Engineer: Which surface does this nanobody cover on its target, a DUF3630 domain-containing protein from Colwelliaceae?

The target sequence is MTNVSKCQLTDDALVLINFNFNWHQDDIRDLATNVFSLLPEHRIIEHIVGADREYYRFKFLSEYLILHFESYSNSCWLEAEDQLENPALAIIATQLNNAIN

The starting binder is QVQLQESGGGLVQAGGSLRLSCAASGNISNIYAVGWYRQAPGKERELVASIFVNGNKNYADSVKGRFTISRDNAKNTVYLQMNSLKPEDTAVYYCAAIDAERDPSTRLILGVTTYWGQGTQVTVSS

Predicted starting complex, target first:
Amino acid sequence: MTNVSKCQLTDDALVLINFNFNWHQDDIRDLATNVFSLLPEHRIIEHIVGADREYYRFKFLSEYLILHFESYSNSCWLEAEDQLENPALAIIATQLNNAIN
Amino acid sequence: QVQLQESGGGLVQAGGSLRLSCAASGNISNIYAVGWYRQAPGKERELVASIFVNGNKNYADSVKGRFTISRDNAKNTVYLQMNSLKPEDTAVYYCAAIDAERDPSTRLILGVTTYWGQGTQVTVSS
């Protein structure tokens, strides 16, 4: 089962992720676990928790990426660590979309 | 179905140059991105350079200024020009073609297929 309801790769090199419910800060770790369960062969490098924002730095297909959560706006997005276009972003977007019913 | 064939590898002395080619067969008319990856013994496979359908190019820091990726659409081929080669560049080089179908109105990815080549050995002697 996945909580992901929509996933969009943008022209600004972002993967926007929507979930199927209105989530709060204490849901973030469960949501992140769900997202990572859909990405085979990932490795989480760093998890940082701030007041309104939380992110996971991880490795996938030899690329360093960041999964962001901002609880106030209910926003979740992925980007490459260097913020540039990266082929891994398209692959991730497809893995997440394949999980959506 | 798409097949990729790398060529252009070989043995070269440090400071020398090689040009790798990744020739694609079949119906890759809208390749989202092509990436060159390399893997040295005992190391993880790493992205070296990529070129996107919009023409944007990215390089690993270790190769910036020395390597250039380019595309010849008429030949359905992507090149990696490798100059000022160092022993640290020794690896098997693989190309990967990422065929991603997007809905232009929703930006949803409809499907992704990644095709990998068999690899070509590059050996840089000191």

Analyst: It covers a strand around target L9, a helix carrying P87, A90 and T94, and nearby acidic residues, including D11, E63 and E85. Numbering is sequential along each chain, with no antibody scheme. Every structure and outcome here is computed, and none is measured.

Engineer: Briefly, what is predicted for F52N in the binder's CDR2?

Analyst: It impairs binding. F52 rests against target E85, N86 and P87, while the asparagine variant has no reliable placement. A small amide probably cannot replace the broad aromatic face over that proline. The starting binder remains the parent.

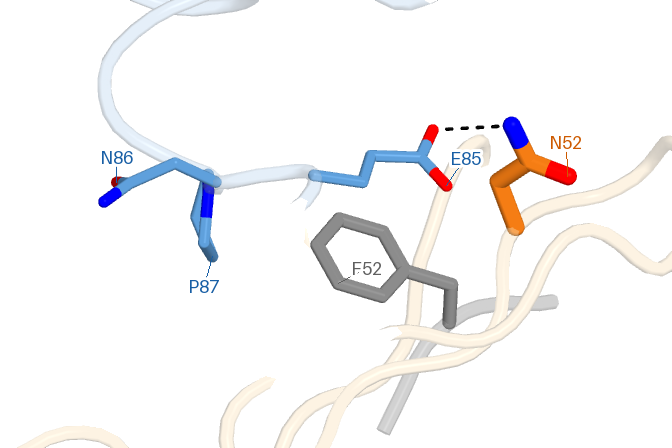
F52N beside target E85, N86 and P87, with the old side chain gray, the new one orange and target residues blue. Each close-up shows one of several predicted models, with close polar atoms joined by dashes; the text goes by what most predictions agree on, which may be fewer bonds.

Engineer: Would G111F in CDR3 be expected to help or hurt?

Analyst: Help, and it becomes the parent. Neither residue makes a steady target contact here. Elsewhere, binder T114 gains packing and a hydrogen bond with target T94, and binder W116 meets target L61, while binder L47 leaves target E63. Replacing flexible glycine may reshape the loop.

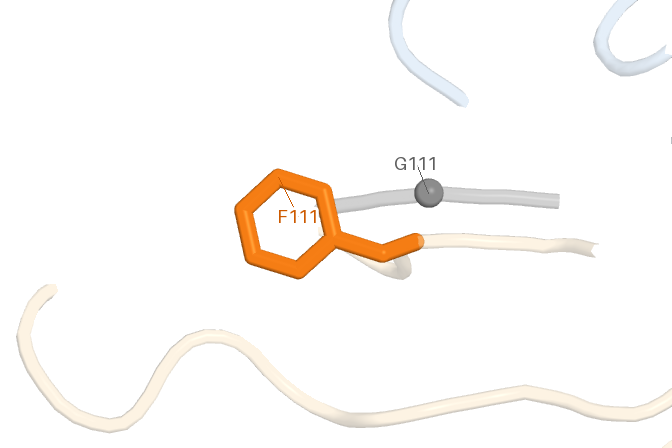
G111F, with the old binder laid onto the new pose and no target residue close enough to draw.

Engineer: How does I109A/L110H in CDR3 fare against the parent in the predictions?

Analyst: Far worse, so it is dropped. In the parent, I109 touches target Q8, and L110 packs against target L9 and pairs with its backbone. The variant finds no dependable pose. Losing hydrophobic bulk may loosen this pairing, but the two substitutions cannot be separated.

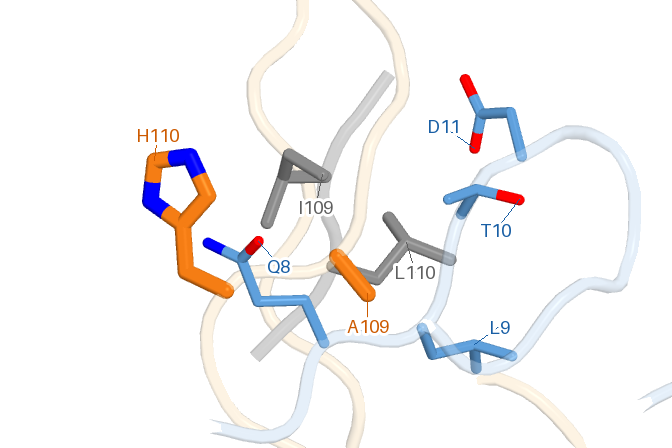
I109A/L110H laid onto the parent's pose, near target Q8, L9, T10 and D11.

Engineer: Say we put in Y32F/N56L. Predicted gain, loss or no real change?

Analyst: A large loss, and the parent stays. Y32 in CDR1 lies against target L9, and N56 in CDR2 only grazes target E85. The variant cannot be placed with confidence. Both substitutions remove polar groups, but these contacts do not explain so large a drop.

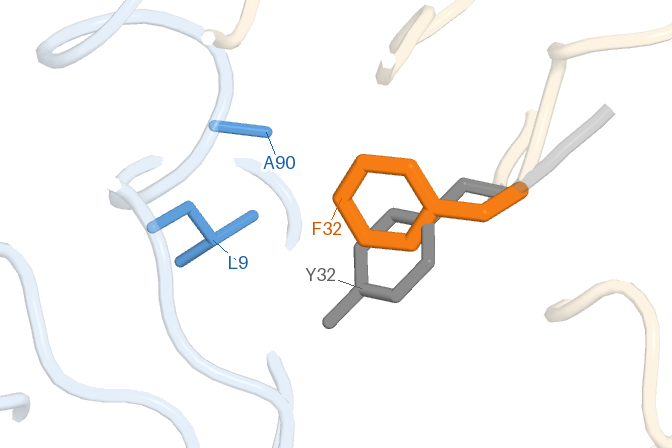
Y32F from Y32F/N56L, laid onto the parent's pose near target L9 and A90.

Engineer: Is L108S/L110P predicted to bind less well than the parent?

Analyst: Yes, far less well, and it is discarded. These CDR3 leucines form backbone hydrogen bonds with target D11 and L9, respectively, and the variant's pose is unresolved. Proline lacks a backbone NH and could disrupt such pairing, though serine may share the blame.

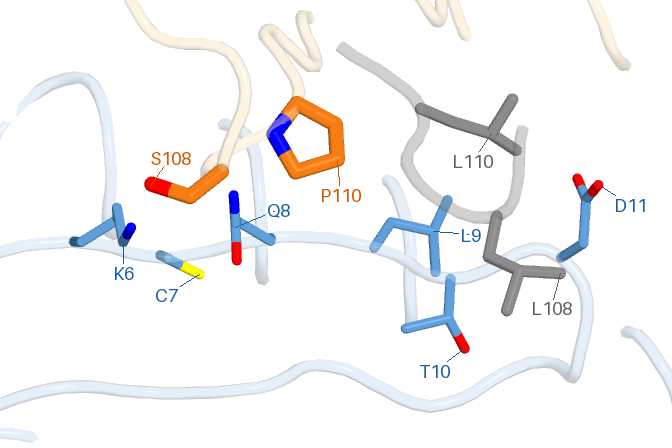
L108S/L110P laid onto the parent's pose, along target K6 through D11.

Engineer: In brief, what does N58K/I98V do to modelled binding?

Analyst: It improves it greatly, giving a new parent. In CDR2, N58 only brushes target E85, whereas K58 forms a salt bridge with target E63 and packs against N86. In CDR3, V98 keeps isoleucine's contact with target A90 but loses P87. Binder L47 gains a backbone bond to target L61, although binder E44 loses its salt bridge to target K59. A positive charge plausibly suits this acidic patch, but neither substitution is tested alone.

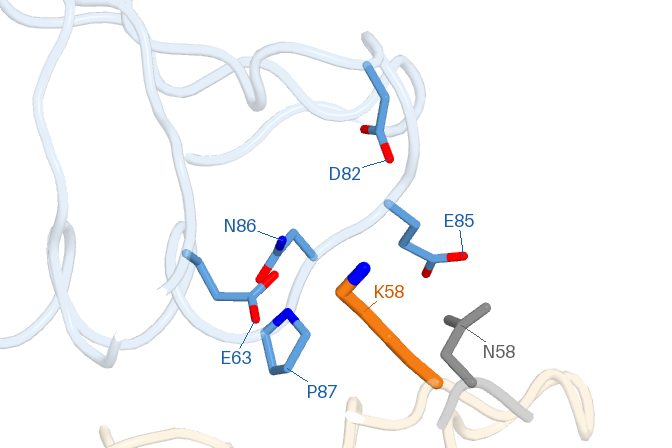
N58K from N58K/I98V, near target E63, D82, E85, N86 and P87.

Engineer: Should L110T/T113N in CDR3 help or hurt, according to the predictions?

Analyst: Help, so both carry forward. Position 110 trades packing and backbone pairing with target L9 for a hydrogen bond to target Q8, a suitable partner for threonine. Position 113 skims target T94 before and after, now also N98. Binder K58 adds a salt bridge to target D82. The credit belongs to the pair.

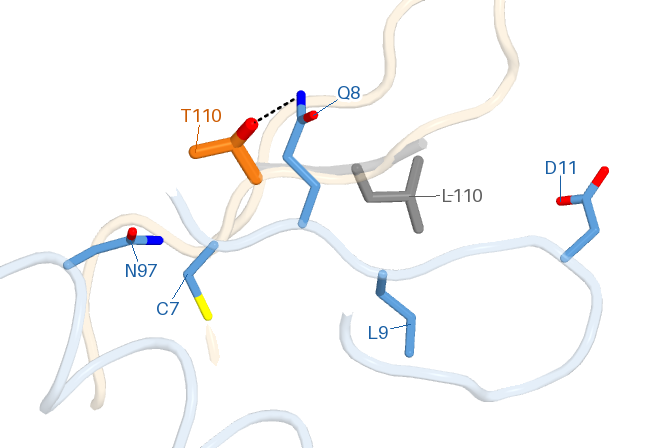
L110T from L110T/T113N, near target C7, Q8, L9, D11 and N97.

Engineer: How does N113L compare with the parent in the predictions?

Analyst: It fares far worse, so N113 stays. Either residue makes only glancing contact with target T94 and N98. However, binder F111, which in this parent packs against target L9, A90 and A93, loses all three. Leucine may shift the loop, and new packing by binder V112 and T114 apparently cannot compensate.

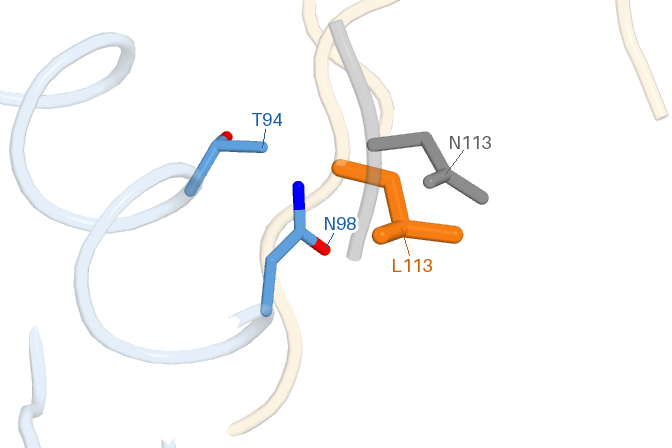
N113L beside target T94 and N98.

Engineer: Suppose we make A33V in CDR1. Predicted gain, loss or neither?

Analyst: A gain, and it joins the parent. Alanine has no steady target contact, while valine reaches target P87. The extra nonpolar bulk probably fills space beside the proline ring, outweighing a lost hydrogen bond between binder T114 and target T94.

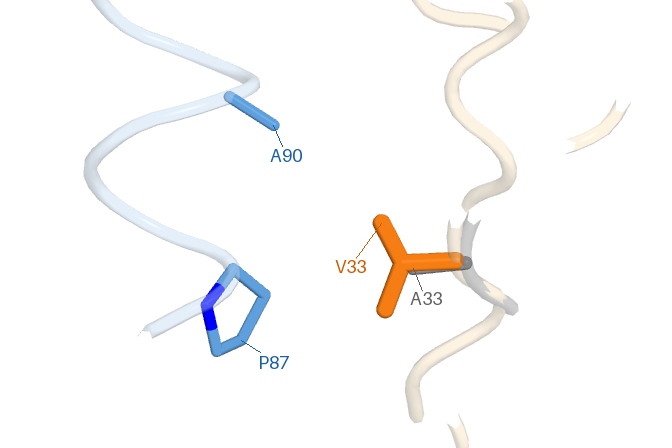
A33V beside target P87 and A90.

Engineer: Does N54H/L108M bind less well than the parent in the model?

Analyst: No, about as well, and the parent stands. In CDR2, H54 hydrogen-bonds to target E85, which asparagine only grazes. M108 extends leucine's packing on target Q8 and T10 to L9 and L16, while binder Y32 leaves L9. The added contacts bring no net benefit.

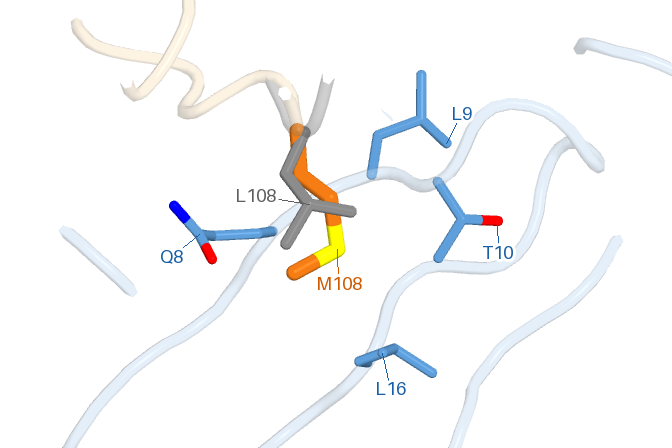
L108M from N54H/L108M, near target Q8, L9, T10 and L16.

Engineer: Briefly, what is expected of L108Y for binding?

Analyst: No real effect, so leucine stays. Tyrosine also spreads from target Q8 and T10 onto L9 and L16, suggesting that there is room for bulk here but little reward for it.

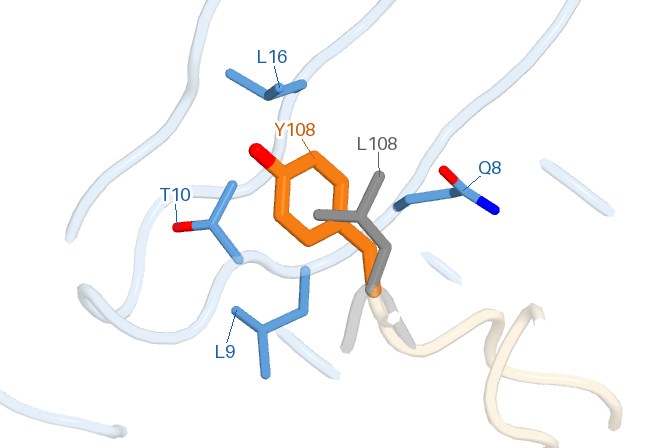
L108Y beside target Q8, L9, T10 and L16.

Engineer: Would N54H/V112S be predicted to help or hurt?

Analyst: Neither, really, and it is not kept. This time H54 has no steady contact, so its bond to target E85 looks unreliable. In CDR3, V112 brushes target T94 and N98, while S112 makes a backbone hydrogen bond to N98. Both positions seem peripheral.

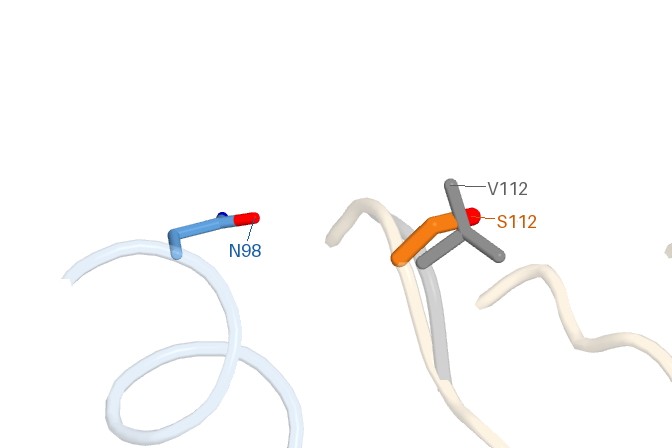
V112S from N54H/V112S, beside target N98.

Engineer: How does L108R measure up to the parent in the model?

Analyst: About equally, leaving the parent unchanged. Arginine keeps target Q8, loses T10 and forms no salt bridge. This position appears to accept quite different long side chains.

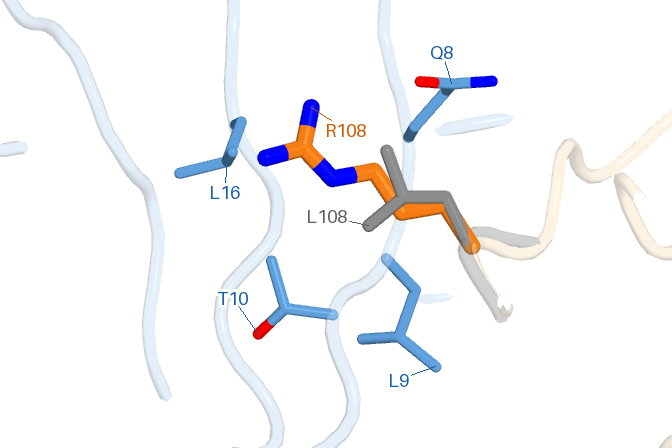
L108R near target Q8, L9, T10 and L16.

Engineer: Say we introduce F111E/V112T. Expected gain, loss or no change?

Analyst: A large loss, so it is set aside. F111 packs against target L9, A90, A93 and T94, with a backbone hydrogen bond to N97, whereas glutamate merely skims N97. T112 adds hydrogen bonds and packing with target T94. Replacing the ring with a charge on this largely nonpolar patch is the likely cost, though it is not tested alone.

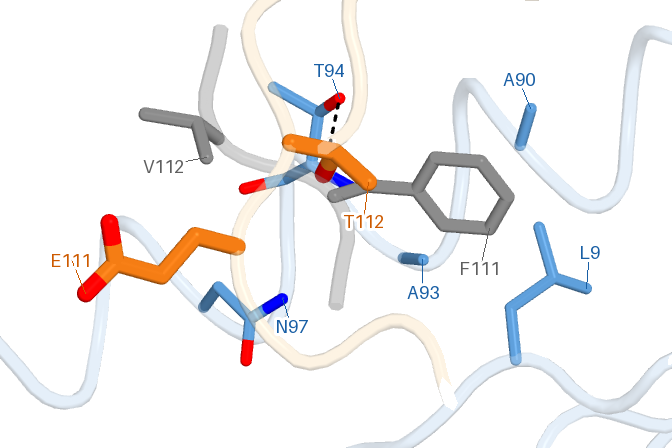
F111E/V112T near target L9, A90, A93, T94 and N97.

Engineer: Is S50N in CDR2 predicted to bind less well than the parent?

Analyst: No, about as well, and serine is retained. Both residues sit against target P87. Binder Y32 gains a hydrogen bond to target E85 as binder N56 loses one, and binder K58 trades target D82 and N86 for P87. These exchanges seem to balance.

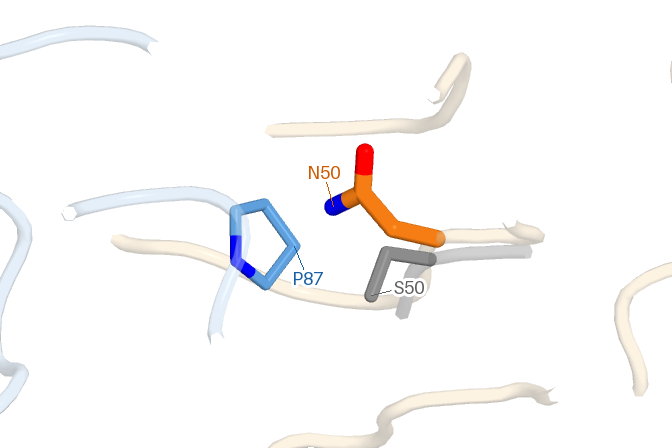
S50N beside target P87.

Engineer: In short, what is the predicted effect of Y32R?

Analyst: Essentially none, and it is not adopted. Tyrosine packs against target L9 and A90, while arginine instead forms a salt bridge with target E85. Lost packing, including binder V33 on target P87, may offset that bridge.

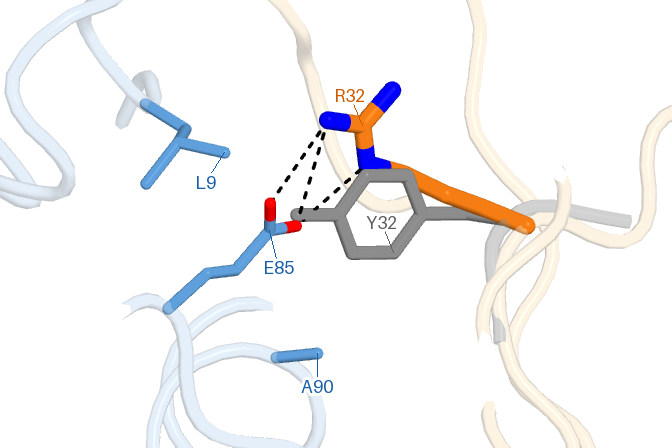
Y32R near target L9, E85 and A90.

Engineer: Which design is best overall, and what does this target want?

Analyst: The best carries A33V/N58K/I98V/L110T/G111F/T113N. It is predicted to bind far better than the start, with a confidently modelled interface.

Its sequence is QVQLQESGGGLVQAGGSLRLSCAASGNISNIYVVGWYRQAPGKERELVASIFVNGNKKYADSVKGRFTISRDNAKNTVYLQMNSLKPEDTAVYYCAAVDAERDPSTRLITFVNTYWGQGTQVTVSS

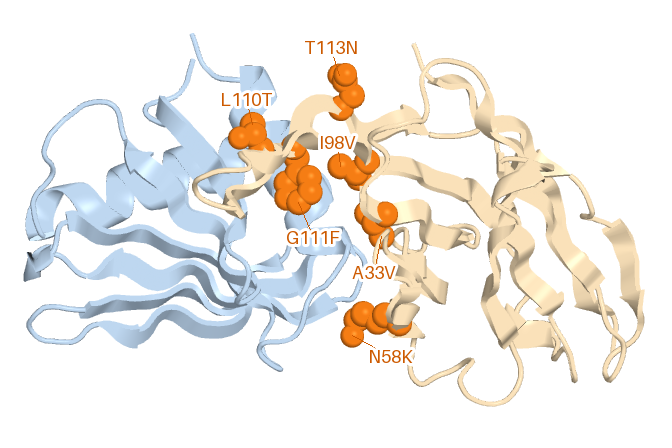
The final complex, with the target pale blue, the binder pale orange and side chains that differ from the start as orange spheres.

The predictions favor nonpolar cover for the target helix: aromatic F52 and compact V33 at target P87, and aromatic F111 across target L9, A90 and A93. They favor positive K58, introduced together with V98, between target E63 and D82. Along the target strand, they favor CDR3 backbone pairing, now between binder I109 and target L9, with polar T110 meeting target Q8.

Binder positions 50, 54 and 108 tolerate some variation, but extra contacts there bring no predicted gain. Avoid asparagine at 52 and leucine at 113. Proline at 110 and glutamate at 111 are suspect, though each appears only in a pair, and I109A/L110H and Y32F/N56L are also strongly disfavored.